Researcher: The target is hemagglutinin from Hephaestia, possibly a single domain of it: MADPRWVPARIAYEQDVRALAGEARRREAEGESPEAIARDLVRRRNALKQRFRADDDPGVVALMEQRNRLKYGDPIGPDADWLFRKYRSWEAVIAAACRPARIAPS

The starting binder is a nanobody, numbered sequentially along its chain: QVQLVESGGGLVQPGGSLRLSCAASGFTLSDYDNYWVRQAPGKGPEWLSHMDGGSGSTKYTDSVKGRFTISRDNAKNTLYLQMNSLKPDDTAVYYCVAEDSKNPELEYWGQGTQVTVSS

Predicted structure:
């Protein structure tokens, strides 16, 4: 699972997702609604995930898409409405969108 | 220290039953989405079942629906897979997976337990 060939793409993805947190903070300070921020950041996180998959291990990608279909009914990941139904807070959805994913702990 | 340890695998005849256990330590299973995954020789891995952390709602793939049952004992912090009507095609290493509900795609995997269904 942890083939070194795929590590740089994962690091780049994690960095890009973490950068969303800074943007979220700025938009909150400017008075933008948490719902609007959450919907945008979830969409952007899913777009980052799609780009990352192009550079990841195809076997791992297929496994992740199957899991996501089982859990979310969608191969890429949850949309903002799915996350809001789970967390019942747009601020929690923003926080979730800004946390990078990991495949497995070492 | 997060750990998942599967057990209960073994050799069984077609039509038989097994119950797999997955003991979690370092975190509370009911805060996580829980899955069973298997990998058969010469095949890609297959996600079999999902249990939602909070609600306990369950889902299954068509290949195991009606034969396998996922369950969780929160007091023991342990996930189970009851496998009935086993077939040779069910031969695989079975893994328990826990995904952090607050961090989608952050997941922990066990080491796996071998299930062999002899023909």
């Amino acid at each position: 699972m942890a083939d070194p060939r795929w590590v740089p793409a994962r690091i780049a993805y994690e960095q890009d997702v973490r950068a969303l947190a800074g943007e979220a903070r700025r938009r909150e300070a400017e008075g933008e609604s948490p719902e609007a921020i959450a919907r945008d950041l979830v969409r952007r996180r899913n777009a980052l995930k799609q780009r990352f998959r192009a550079d990841d291990d195809p076997g791992v990608v297929a496994l992740m898409e199957q899991r996501n279909r089982l859990k979310y009914g969608d191969p890429i990941g949850p949309d903002a409405d799915w996350l809001f139904r789970k967390y019942r807070s747009w601020e929690a959805v923003i926080a979730a969108a800004c946390r990078p994913a990991r495949i497995a702990p070492s | 220290q997060v750990q998942l340890v599967e057990s209960g695998g073994g050799l069984v005849q077609p039509g038989g039953s097994l119950r797999l256990s997955c003991a979690a330590s370092g975190f509370t299973l009911s805060d996580y989405d829980n899955y069973w995954v298997r990998q058969a020789p010469g095949k890609g891995p297959e996600w079999l079942s999902h249990m939602d952390g909070g609600s306990g709602s369950t889902k299954y793939t068509d290949s195991v629906k009606g034969r396998f049952t996922i369950s969780r004992d929160n007091a023991k912090n342990t996930l189970y897979l009851q496998m009935n009507s086993l077939k040779p095609d069910d031969t695989a290493v079975y893994y328990c997976v826990a995904e952090d509900s607050k961090n989608p795609e952050l997941e922990y995997w066990g080491q796996g337990t071998q299930v062999t269904v002899s023909s």

Where does it sit?

Modeller: On a basic, helical surface. Binder D33, D52, E99 and E107 form salt bridges among target R67, K71 and K86, while framework P45 and W47 cover target L63. Every structure and outcome here is computed; none of these binders has been made or assayed.

Researcher: Take D33Y+K59F+E105I+E107I. Binder D33 pairs with target K71 and K86, K59 meets L70 and K71, E105 grazes R102 and I103, and E107 pairs with R67.

Modeller: Predicted affinity is lower, and no reliable pose emerges. Lost charge pairing may contribute. The starting design remains the incumbent, the best so far.

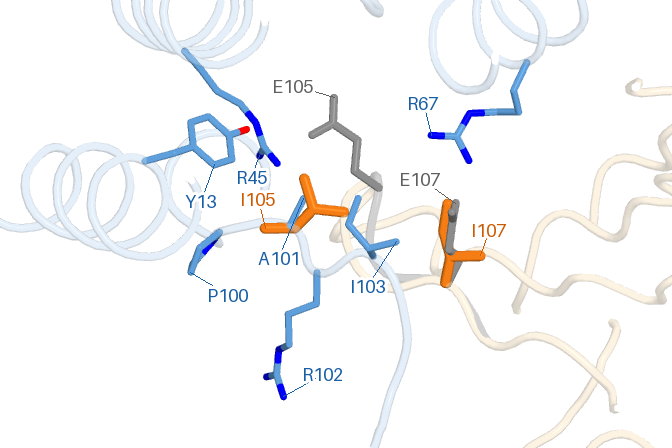
E105I and E107I overlaid on the earlier pose near target R67, R102 and I103, with old side chains gray, new ones orange and target residues blue. The close-ups each come from a single predicted structure, whose polar contacts are dashed; the text follows the consensus of the predictions, so the two can differ.

Researcher: N103F? This CDR3 asparagine has no stable partner.

Modeller: It is predicted to be damaging. The pose is uncertain, so contacts cannot say why.

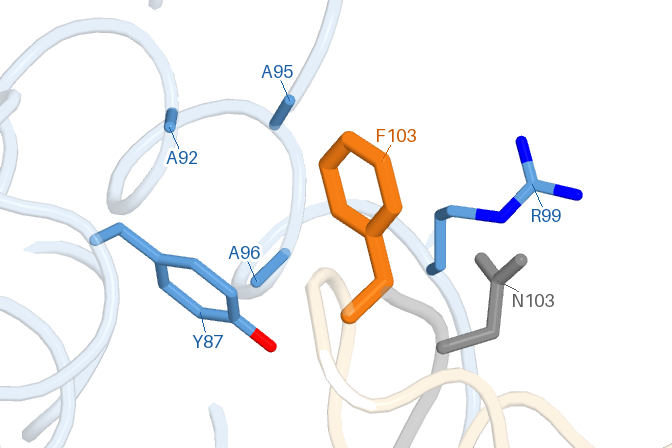
N103F near target Y87, A96 and R99.

Researcher: E107W replaces the CDR3 glutamate paired with target R67.

Modeller: The predicted effect is positive, making this the incumbent. The binder shifts and W107 lies against R67, plausibly because a broad ring suits arginine's flat, charged end. Binder E105 now supplies a salt bridge there.

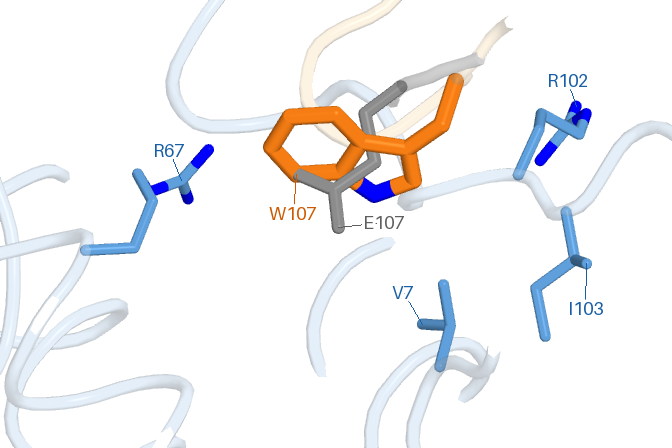
E107W near target R67, R102 and I103.

Researcher: Y35H? The binder's tyrosine rests on target R67 and hydrogen-bonds to it.

Modeller: It is predicted to destabilize the complex severely, leaving no dependable pose. Histidine may be too short to keep that bond.

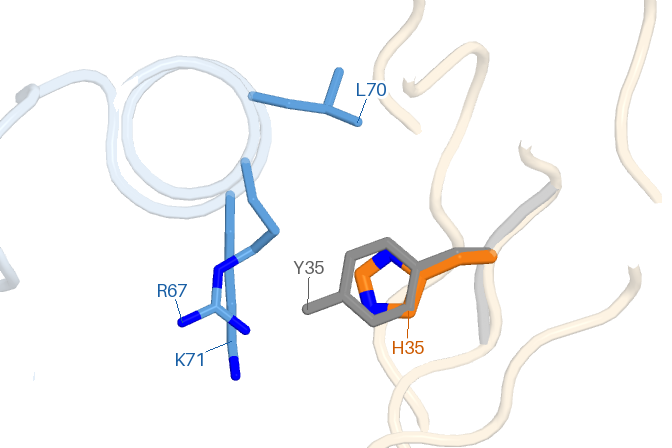
Y35H overlaid on the earlier pose near target R67, L70 and K71.

Researcher: D52S+S101T+E105K+W107Q? Binder D52 pairs with target K86, S101's backbone bonds to Y87, and E105 and W107 hold R67.

Modeller: Predicted affinity is much lower, with the placement unresolved. Removing two acids and adding lysine probably suits this basic surface poorly.

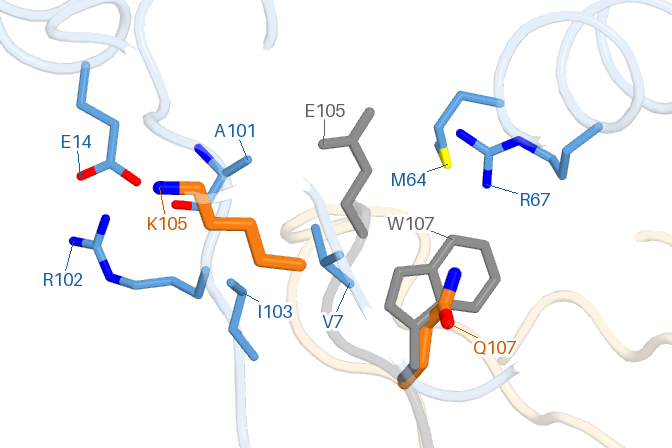
E105K and W107Q overlaid on the earlier pose near target M64 and R67.

Researcher: E99L+N103K+E105Q+Y108N? Binder E99 pairs with target R67 and K71, and E105 with R67; N103 brushes R99, and Y108 brushes P105.

Modeller: The predicted effect is strongly negative. No trustworthy pose results, though losing both acids around R67 is a plausible cause.

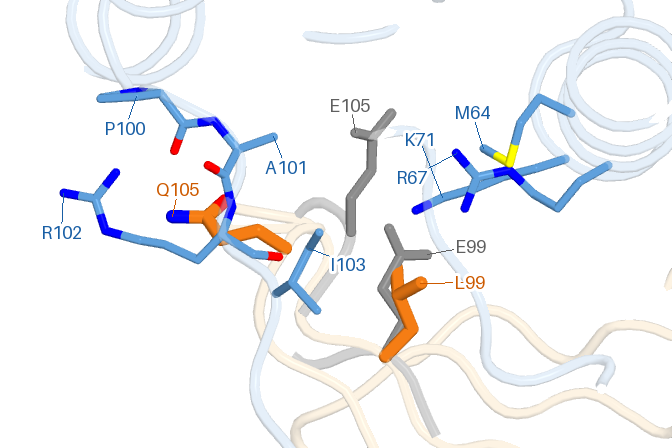
E105Q and E99L overlaid on the earlier pose near target R67 and K71.

Researcher: S101D+K102E+L106D+W107E? The backbones of binder S101 and K102 bond to target Y87 and R99, while L106 rests on A104 and W107 on R67.

Modeller: This is predicted to be damaging, and the pose is unsettled. It undoes the helpful tryptophan swap, and extra acids apparently fail to compensate.

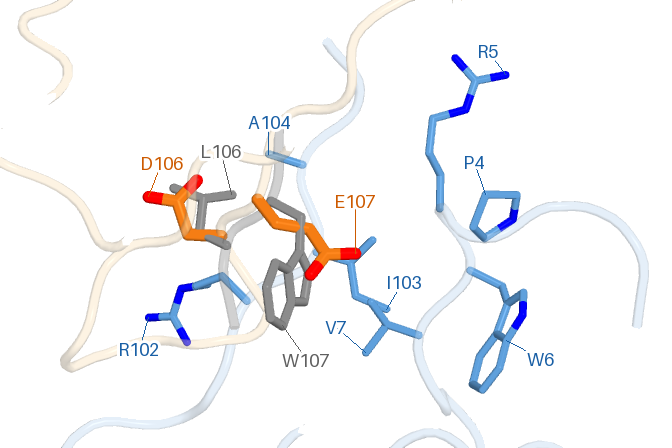
W107E and L106D overlaid on the earlier pose near target R5, I103 and A104.

Researcher: D33E+D52Y+K59L+P104M? Binder D33 pairs with target K71 and K86, D52 with K86, K59 meets L70 and K71, and P104 skims R99 and R102.

Modeller: Predicted affinity is far lower. Without a credible pose, disruption around the two target lysines is only a guess.

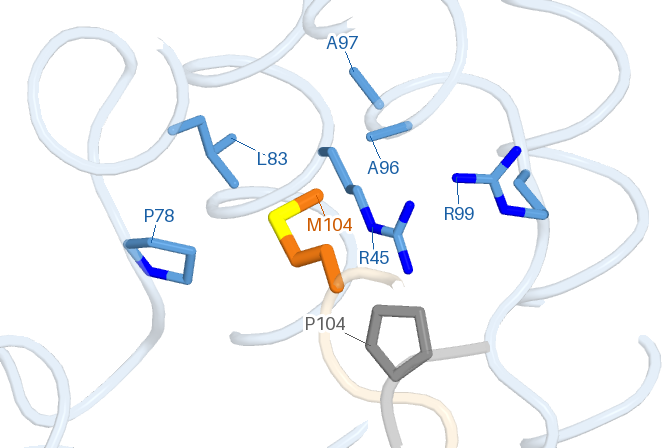
P104M near target R45, L83 and A97.

Researcher: D52E+E99F+K102S+P104L? Binder D52 pairs with target K86, and E99 with R67 and K71; K102's backbone bonds to R99, and P104 grazes R99 and R102.

Modeller: The set is predicted to destabilize the complex, and its placement is doubtful. Losing E99's charge is one suspect among four swaps.

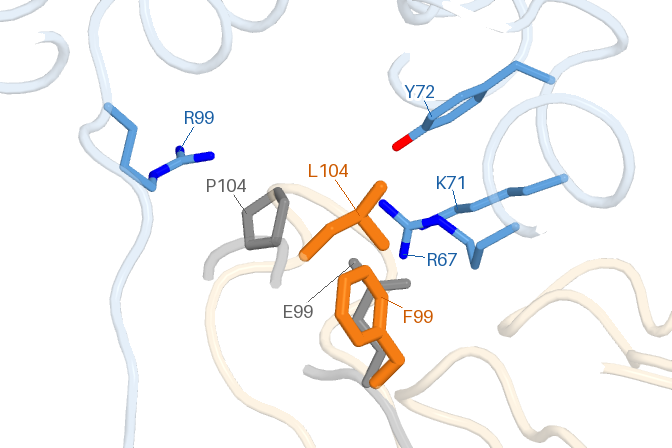
P104L and E99F overlaid on the earlier pose near target R67, K71 and R99.

Researcher: S101D+P104T+W107L? Binder S101's backbone bonds to target Y87, P104 skims R99 and R102, and W107 covers R67.

Modeller: These are predicted to be advantageous and give a new incumbent. D101 pairs with target K86, which binder D33 releases. T104 makes a backbone hydrogen bond with target R102, while L107 only brushes M64 and R67. Replacing proline frees a backbone NH, which might help, but no swap is isolated.

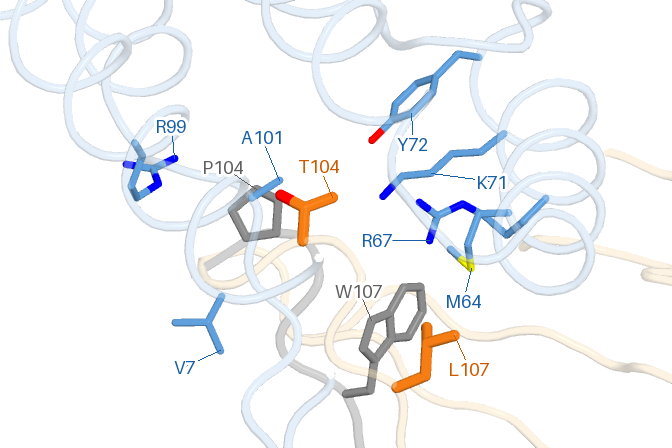
W107L and P104T near target M64, R67 and R99.

Researcher: H50Y+K102W+N103F+L107W? In CDR2, H50 rests on target L70 and K71. Binder K102 grazes target R99, N103 grazes R102, and L107 grazes M64 and R67.

Modeller: Predicted affinity is higher, so all four enter the incumbent. The pose shifts. W102 nestles among target V42, R45, L83, Y87, V93 and A97, and F103 against V17, L20, L41, R45 and A97, both adding hydrogen bonds through their backbones. Y50 keeps the old partners, W107 lies on M64 and R67, and binder D33 regains K86 from D101.

Burying two rings in a largely hydrophobic patch probably drives the gain. N103F alone was unfavorable earlier, so its value seems to depend on its neighbors.

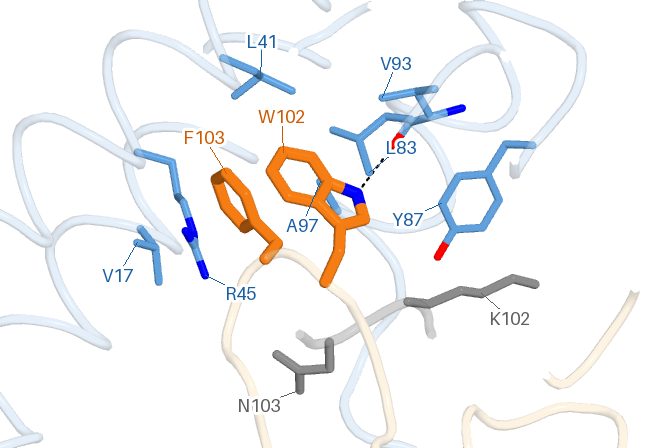
K102W and N103F near target V17, L41, R45, L83 and V93, with the old binder overlaid on the new pose.

Researcher: D52E lengthens the CDR2 acid paired with target K86.

Modeller: It is predicted to be tolerated, with no real change, and the incumbent stays. E52 only brushes K86, and binder W102 loses its bond to target V93's backbone. That salt bridge seems dispensable here.

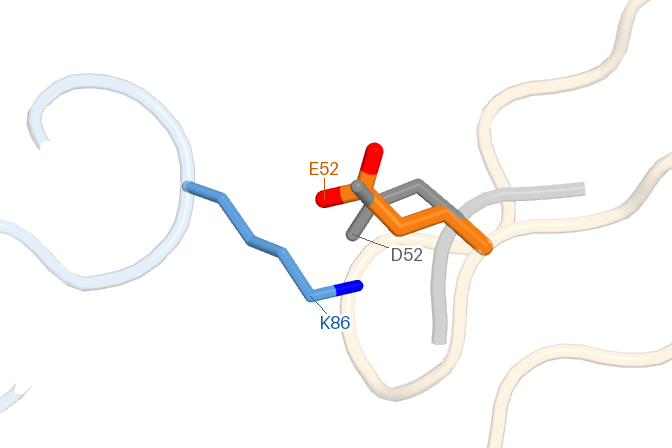
D52E beside target K86.

Researcher: Y50H+W102K+F103N+W107Q? Binder Y50 rests on target L70 and K71, W102 and F103 fill the hydrophobic patch, and W107 covers M64 and R67.

Modeller: The predicted effect is sharply negative. The binder moves; H50 keeps its partners, but K102 merely grazes target R99, and N103 and Q107 graze R102. Emptying the patch is the likeliest cause, though W107's packing goes too.

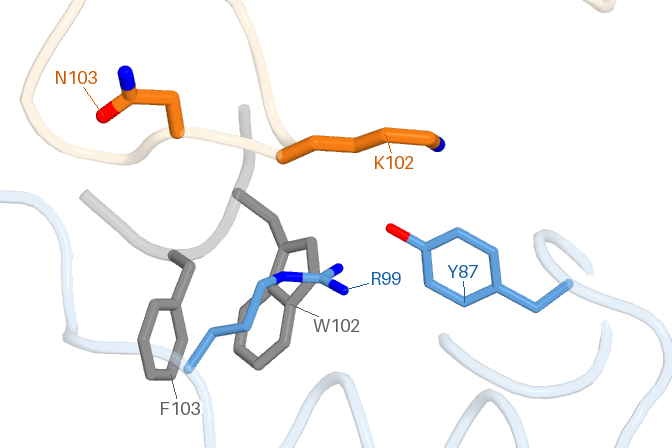
W102K and F103N near target Y87 and R99, with the old binder overlaid on the new pose.

Researcher: Y35F+D52Y+F103I+T104S? Binder Y35 bonds to target R67, D52 pairs with K86, F103 sits in the patch, and T104 touches V17.

Modeller: This is predicted to be very damaging. In a shifted pose, F35 touches R67 without the hydrogen bond, Y52 rests on K71, and I103 keeps only Y13 and V17. S104 bonds to target K49 and N68, apparently too little to offset the missing ring and hydroxyl.

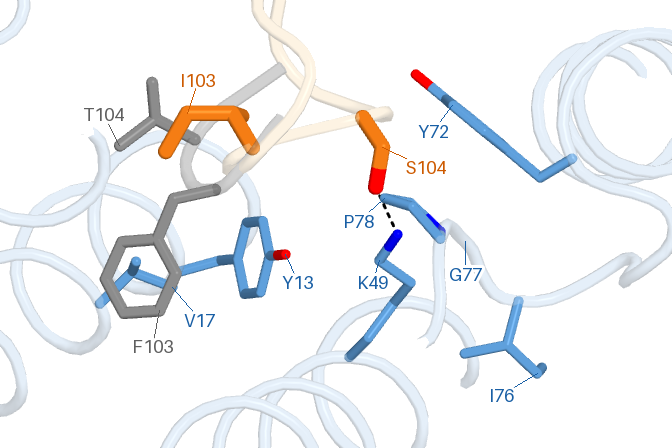
F103I and T104S near target Y13, V17 and K49.

Researcher: D100S+T104L+L106D+Y108L? Binder D100 bonds to target R99 and pairs with R102, T104 touches V17, L106 skims E14 and A101, and Y108 rests on I103.

Modeller: The swaps are predicted to stabilize the complex, and this becomes the incumbent. L104 lies against target E14 and A101, while D106 pairs with R5 and touches A101. S100 brushes A101 and I103, and L108 just I103. The new packing and salt bridge may together outweigh the lost contacts.

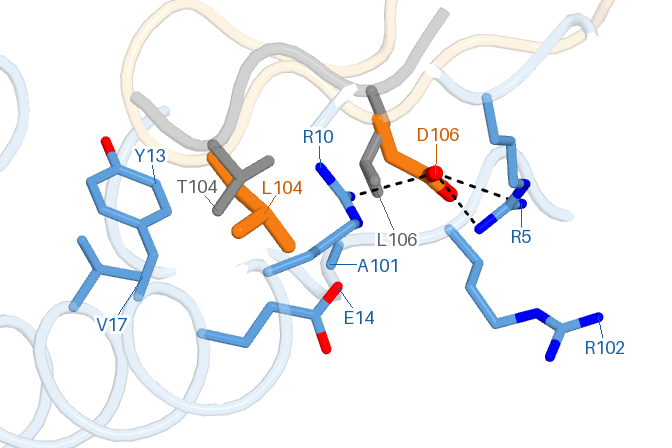
T104L and L106D near target R5, E14 and A101.

Researcher: E99W? The binder's glutamate bridges target R67 and K71.

Modeller: Predicted affinity is far lower. W99 leans on R67, but both salt bridges vanish, as does binder D33's with K86. This position seems to need its charge, consistent with the earlier sets containing E99L and E99F.

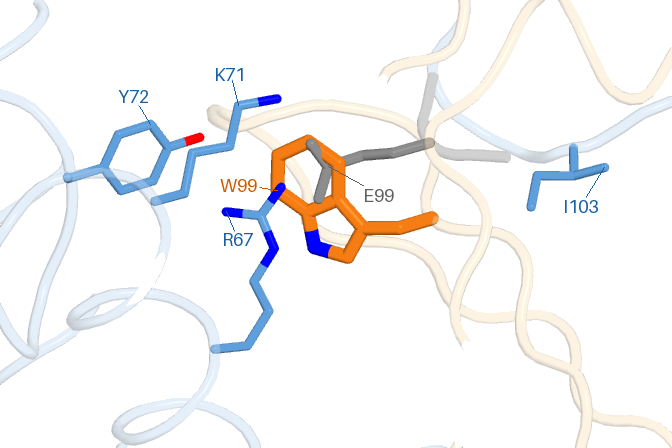
E99W near target R67, K71 and Y72.

Researcher: F27W enlarges a CDR1 ring resting on target I103.

Modeller: The predicted effect is neutral, leaving the incumbent in place. W27 also rests on I103, so either ring seems sufficient.

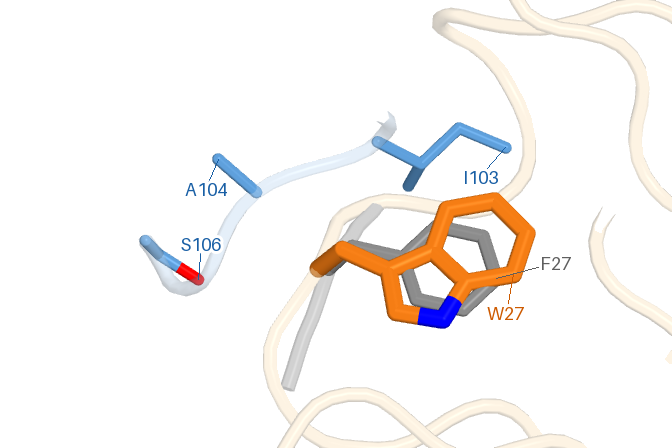
F27W near target I103, A104 and S106.

Researcher: L104E? The binder's leucine lies against target E14 and A101.

Modeller: It is predicted to destabilize the complex greatly. E104 keeps A101 but loses E14, perhaps through repulsion between acids. Binder Y35's bond to R67 and the packing of F27 and K59 also disappear.

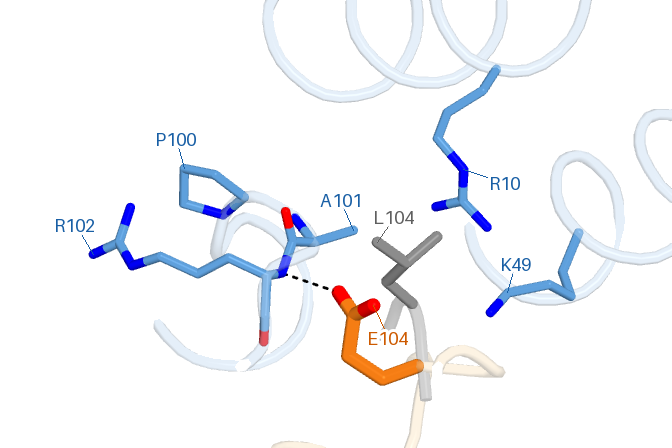
L104E near target R10, K49 and A101, with the old binder overlaid on the new pose.

Researcher: Which design is best overall?

Modeller: The one carrying H50Y+D100S+S101D+K102W+N103F+P104L+L106D+E107W+Y108L. Its modelled interface is confident, and its predicted affinity is far higher than at the start.

Its sequence: QVQLVESGGGLVQPGGSLRLSCAASGFTLSDYDNYWVRQAPGKGPEWLSYMDGGSGSTKYTDSVKGRFTISRDNAKNTLYLQMNSLKPDDTAVYYCVAESDWFLEDWLWGQGTQVTVSS

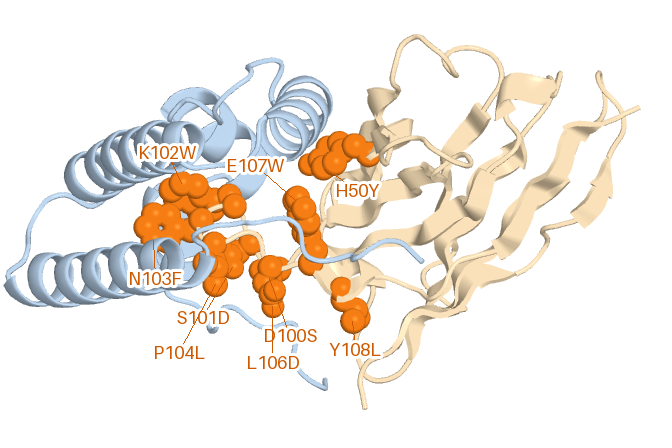
The final complex, with the target pale blue, the binder pale orange and side chains that differ from the start as orange spheres.

Researcher: What does this target want from a binder?

Modeller: The predictions favor aromatic anchors flanked by well-placed acids. Binder W102 and F103, introduced together, fill the hydrophobic patch around target L41, V93 and A97. Target R67 suits binder Y35, with its hydroxyl, and a large nonpolar residue such as W107. Binder E99 pairs with R67 and K71, D33 with K71 and K86, E105 with R45, K49 and R67, and D106 with R5, though only E99 is examined alone. Binder positions 27 and 52 accept conservative swaps.

The predictions argue against shrinking the anchors, putting histidine at 35, removing the charge at 99, or placing an acid at 104, where leucine suits the surface beside target E14.